# Designing a minibinder for a BACON domain-containing protein from Bacteroidales

Target sequence: MKRLNFFKLLSLVMFSIFSSCSTPSFEETIDGKQSDTIGLSINDTTVDSNGKQLTATTQGMNWKFSEIYDNSKMIEFDNQTTLPFSINGEWFSIVKQSETKFAINVSPNKTGKCRVLEIVMVDRNYSCRLNISQNK

Starting binder: DEKIDIFIERAEEKLKKKFPDLAGAALNRARRALNLAEGNPEREEYRKKMEEIFSQPEVTKKEFLKFMKYLHELDLMLKRMKQ

All structures and outcomes described here were computed, and none was tested experimentally.

## Design 1

In the M68->Q variant, predicted recognition of the target was far better. On the binder's helix 4, glutamine kept methionine's packing against target E67 and added a hydrogen bond to target S66, suggesting that this polar patch suited an amide. The binder also shifted, and its K61 formed a salt bridge with target D78. This became the working design.

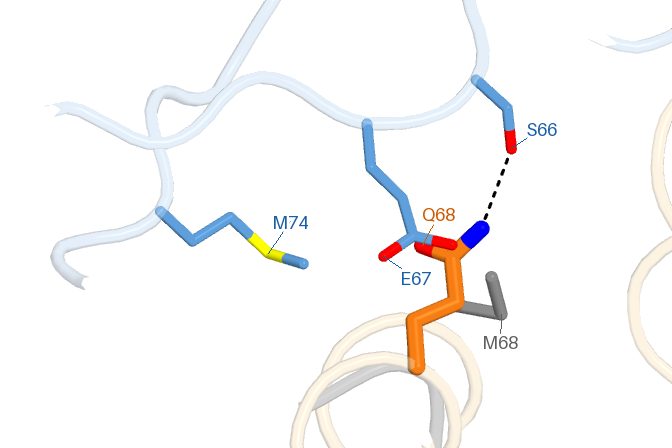
M68->Q, with the old side chain in gray, the new in orange, and target S66, E67 and M74 in blue. Throughout, dashed lines are the polar contacts of just the one model drawn; some don't hold up in repeat predictions, and the text doesn't count them.

## Design 2

Next to the working design, the variant with L22->G, R29->Q, R32->F and K61->L was predicted to bind far worse. It could not be placed reliably on the target. Binder L22 had rested against target S66, while binder R29, R32 and K61 had paired with target E67, D31 and D78, respectively. Removing positive charges opposite acidic residues plausibly contributed.

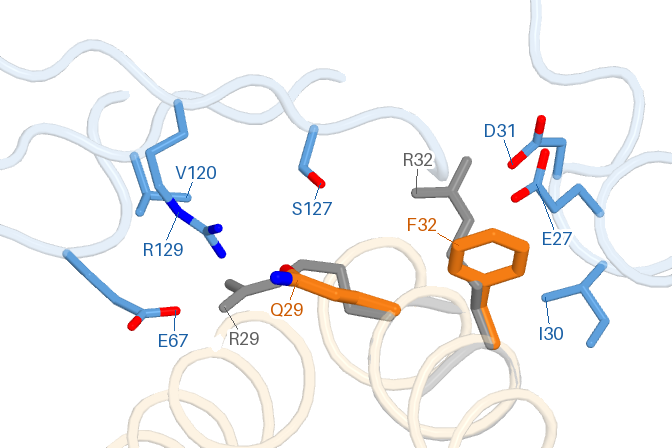
R29->Q and R32->F, overlaid on the earlier pose near target D31, E67 and R129.

## Design 3

Set against the working design, the variant with N35->L, E38->G, Q68->E and K79->R showed far inferior modelled binding. Its placement was uncertain. Of these binder residues, only Q68 had made steady contact. Glutamate there may have repelled target E67, although that mutation was not tried alone.

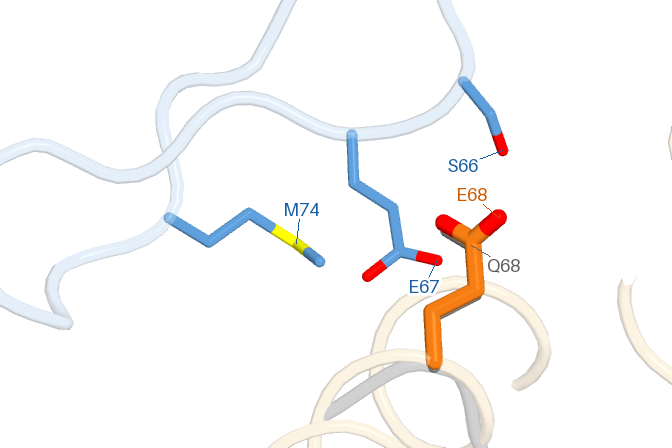
Q68->E, overlaid on the earlier pose beside target S66, E67 and M74.

## Design 4

Once G24->R, A25->W and N28->K were introduced, the binder was predicted to bind far more loosely. No dependable complex emerged. On helix 2, binder A25 had nestled against target V122 and N125, binder N28 had hydrogen-bonded to N125's backbone, and binder G24 had grazed the same loop. Larger side chains probably crowded this close approach.

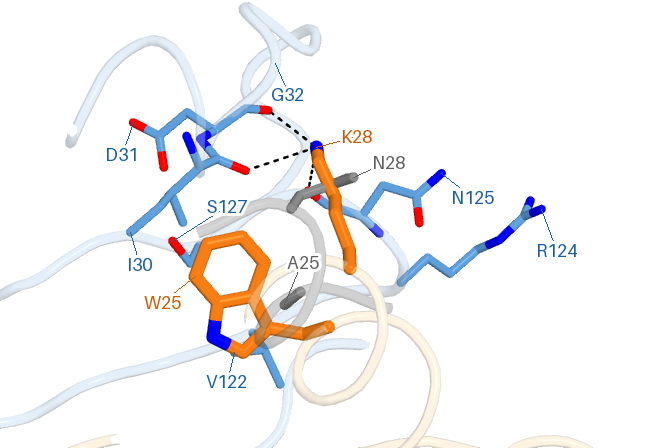
A25->W and N28->K near target V122, R124 and N125.

## Design 5

With D21->W included, the binder was expected to fall far short of the working design. In a binder loop, D21 had formed a salt bridge with target K64. Tryptophan still lay against that lysine in a shifted pose, but the lost charge pairing apparently went uncompensated.

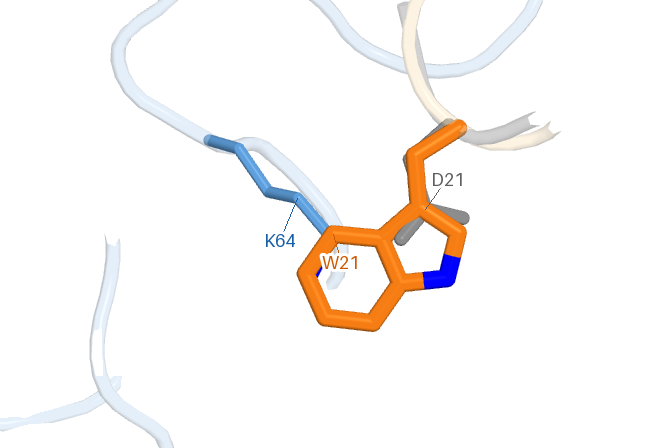
D21->W beside target K64.

## Design 6

In the A25->S variant, computed recognition of the target was poorer. Like alanine, serine touched target V122 and N125 and shared a backbone hydrogen bond with target R124. The contacts did not explain the decline.

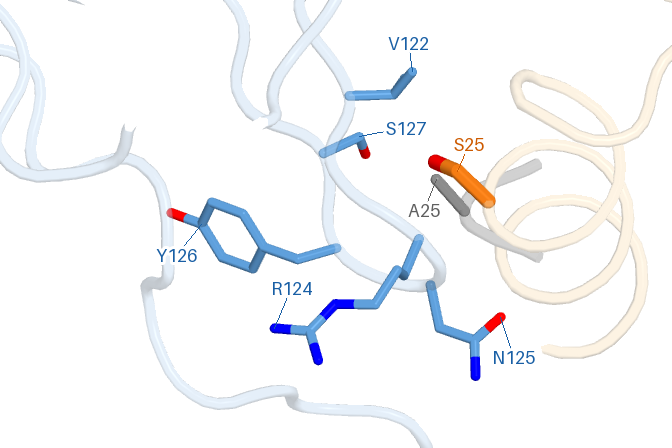
A25->S near target V122, R124 and N125.

## Design 7

Next to the working design, the variant with A25->S, R29->K and H72->R was predicted to bind worse. The pose moved, though binder position 25 kept its contacts. Binder K29 retained the salt bridge to target E67 but lost packing against target S127, while binder R72 replaced a hydrogen bond to target E118 with a salt bridge. Serine, already unfavorable alone, may have contributed.

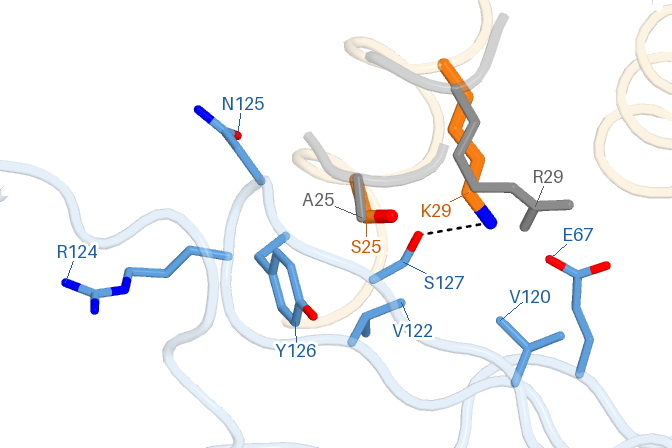
A25->S and R29->K near target E67, V122 and S127.

## Design 8

Set against the working design, the variant with A25->I, L36->V, K61->I and L65->G had far inferior predicted binding. Its position on the target was unresolved. The mutations enlarged binder residue 25, shortened the side chain facing target I30, and removed those meeting target D78, M74 and E76. Any of these could have mattered.

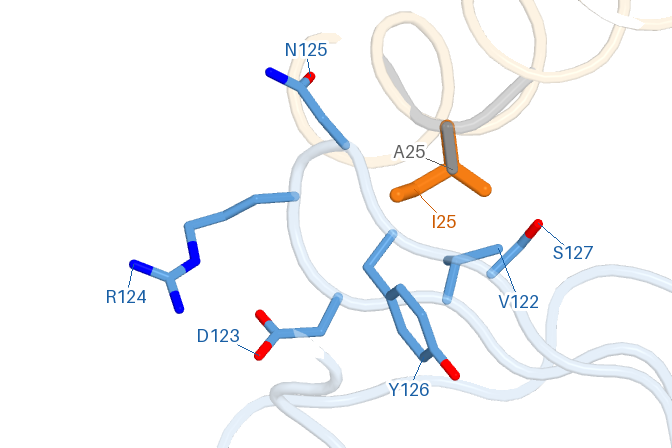
A25->I, overlaid on the earlier pose near target V122, R124 and N125.

## Design 9

Once D21->W, L65->V and D75->V were introduced, the binder was predicted to bind more tightly, and this became the working design. In a shifted pose, binder W21 gave up aspartate's salt bridge but lay against target N62, K64 and R124, hydrogen-bonding to target D123 and the backbones of N62 and R124. Binder position 75 traded a salt bridge with target R129 for nonpolar contact with target F26, while binder V65 only grazed target M74. Binder R29 switched from target E67 to D31.

Since D21->W alone had fared badly, its companions probably helped the binder settle where tryptophan fitted.

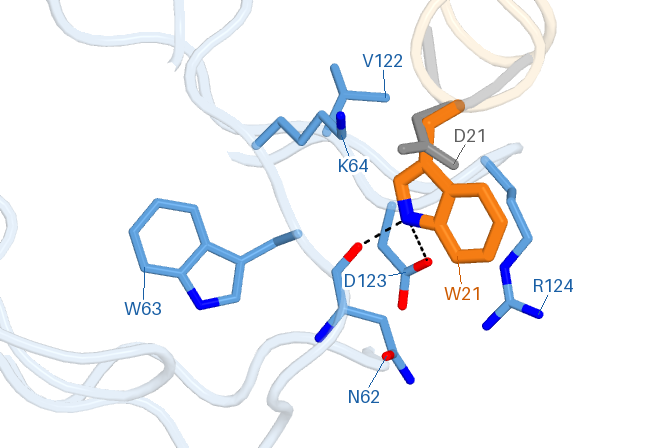
D21->W near target N62, K64, D123 and R124, with the old binder overlaid on the new pose.

## Design 10

With E38->Y, K61->E and K79->E included, the binder was expected to underperform the working design by a wide margin. The charge reversals broke salt bridges to target D78 and E27, and binder E61 probably repelled D78. Binder E79 paired with target R129 but lost contact with target F26. Binder position 38 still made no steady contact.

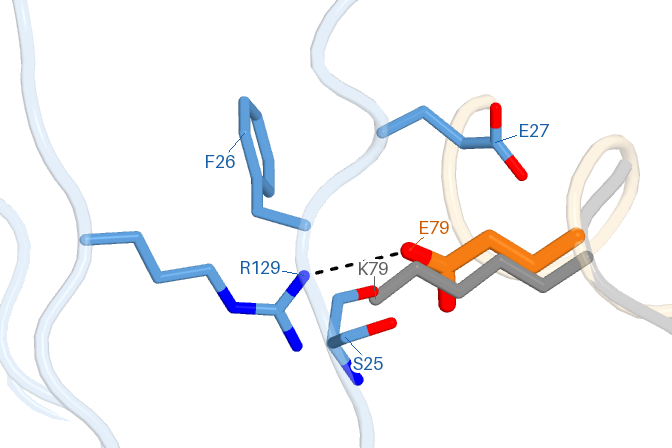
K79->E near target F26, E27 and R129.

## Design 11

In the variant with E13->A, A25->S, N28->R and R29->K, predicted recognition was far poorer. Yet binder S25 gained a hydrogen bond to target S127, binder R28 leaned on target Q34 and N125, and binder K29 added a salt bridge to target E67 while losing packing against target R129. Binder position 13 stayed outside the interface. These contacts left the large decline unexplained.

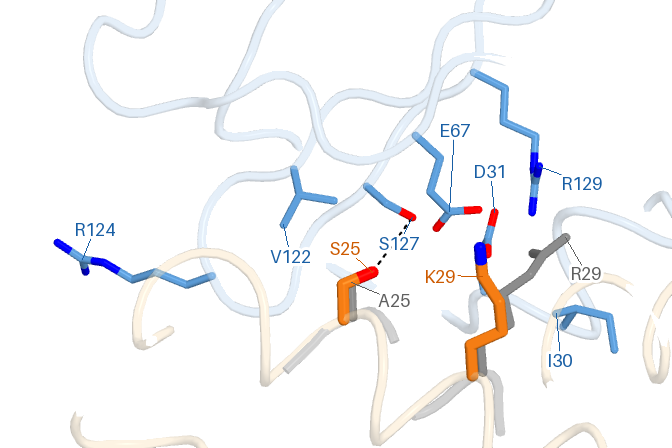
A25->S and R29->K near target D31, E67, V122 and S127.

## Design 12

Next to the working design, the variant with W21->E, N28->S, R29->K and H72->R was modelled as binding worse. Binder E21 and R72 formed salt bridges with target K64 and E118, and binder S28 and K29 hydrogen-bonded to target N125 and S127. These gains apparently could not replace tryptophan's broad contact and binder L22's lost packing against target V122.

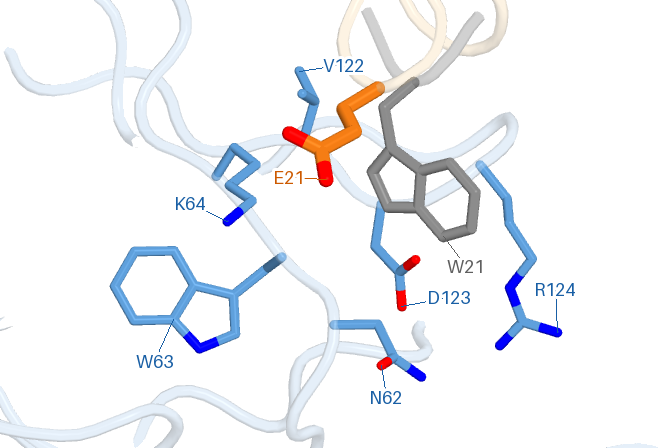
W21->E near target N62, K64 and R124.

## Design 13

Set against the working design, the variant with R29->F, A33->L and K79->R showed far inferior computed binding. No reliable bound arrangement was found. Phenylalanine could not reproduce binder R29's salt bridge to target D31, and leucine may have crowded target I30, but neither effect was isolated.

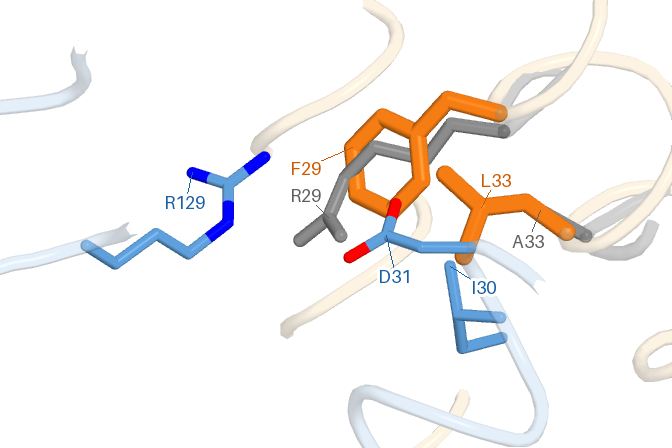
R29->F and A33->L, overlaid on the earlier pose near target I30, D31 and R129.

## Design 14

Once D1->S, L36->I, V65->L and L74->F were introduced, the binder was predicted to bind more tightly, and all four entered the working design. Restored binder L65 again reached target M74 and E76, a plausible benefit of its longer side chain. Binder I36 kept leucine's packing against target T29 and I30, while binder positions 1 and 74 made no steady contact. Elsewhere, binder N28 hydrogen-bonded to target D31's backbone, binder H72 regained its bond to target E118, and binder V75 met target I30. No single mutation could be credited.

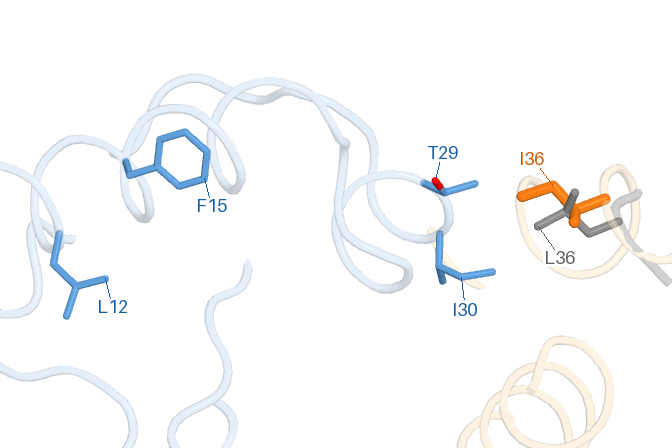
L36->I near target T29 and I30.

## Design 15

With L22->Q included, the binder was expected to trail the working design badly. It no longer had a well-defined placement. Leucine had lain against target K64, S66 and V122, and a polar amide probably substituted poorly for that hydrophobic packing.

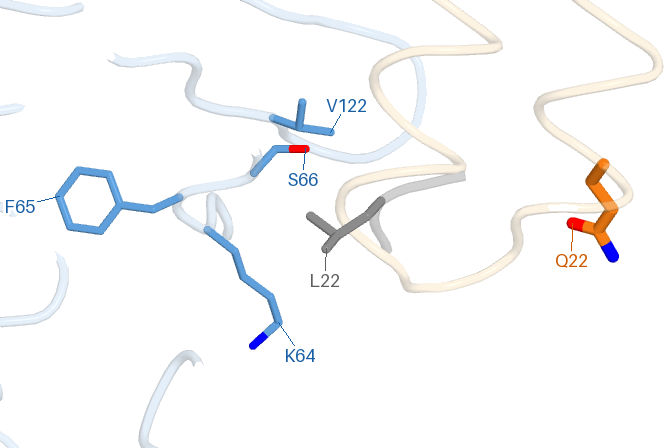
L22->Q, overlaid on the earlier pose near target K64, S66 and V122.

## Design 16

In the variant with L22->I, A25->M, R29->L and H72->Y, modelled recognition was far poorer. The complex was too uncertain to interpret. Methionine may have crowded target V122 and N125, and binder L29 lacked the charge that had engaged target E27 and D31. Reshaping binder positions 22 and 72 could also have hurt.

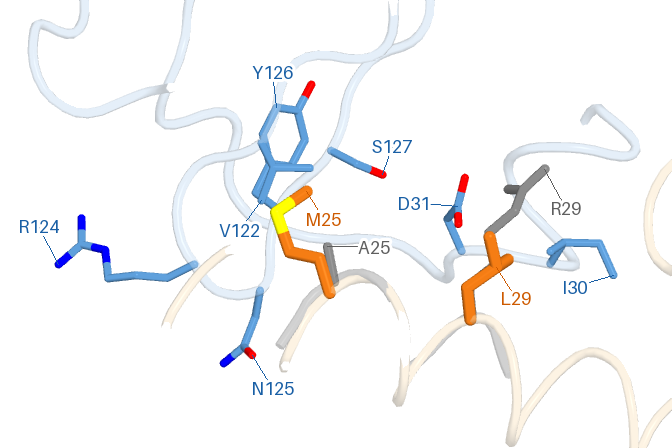
A25->M and R29->L, overlaid on the earlier pose near target D31, V122 and N125.

## Design 17

Next to the working design, the variant with A25->E, R29->Y and Q68->L was predicted to bind far worse. No trustworthy pose resulted. Likely liabilities included a larger, charged residue beside target V122, loss of arginine's salt bridges, and a leucine side chain unable to hydrogen-bond to target S66.

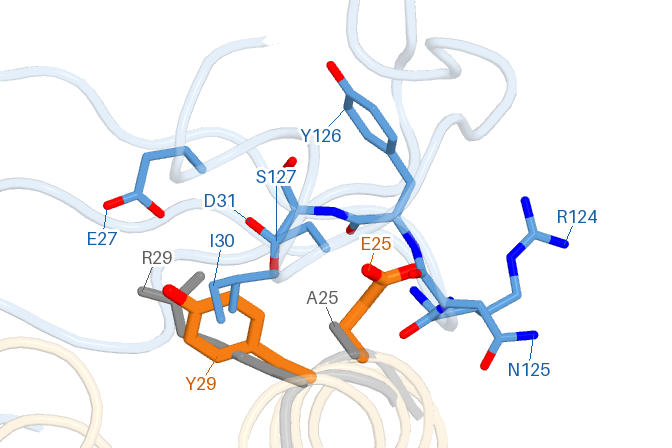
R29->Y and A25->E, overlaid on the earlier pose near target E27, D31 and N125.

## What this target wanted from a binder

Design 14 was the best overall, with far better predicted binding than the start. It carried D1->S, D21->W, L36->I, M68->Q, L74->F and D75->V.

Final binder: SEKIDIFIERAEEKLKKKFPWLAGAALNRARRALNIAEGNPEREEYRKKMEEIFSQPEVTKKEFLKFQKYLHEFVLMLKRMKQ

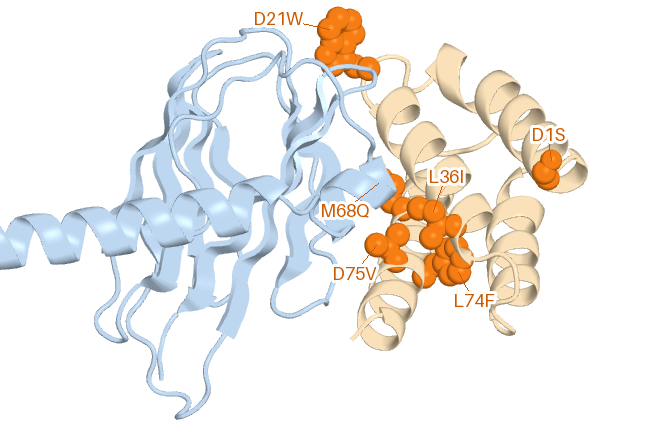
The final complex, with the target in pale blue, the binder in pale orange, and side chains changed from the start as orange spheres.

In and just before the binder's helix 2, the predictions favored hydrophobic L22 and small A25 against target V122, positive R29 beside target E27 and D31, and aliphatic I36 against target T29 and I30. Binder N28 and R32 supplied hydrogen bonds to the target's backbone. Aromatic W21 covered target N62, K64 and R124, but was favored only in designs that also carried V75.

On helix 4, they favored positive K61 opposite target D78, leucine at 65 against target M74 and E76, H72 beside target Y69 and E118, and nonpolar V75 against target F26 and I30. The clearest single gain came from the neutral amide of Q68, which hydrogen-bonded to target S66.

The predictions disfavored glutamine at binder position 22 and even serine at 25. Combinations that put bulk at 25 or removed positive charge at 29 or 61 also fared badly, and extra polar contacts did not guarantee better predicted binding.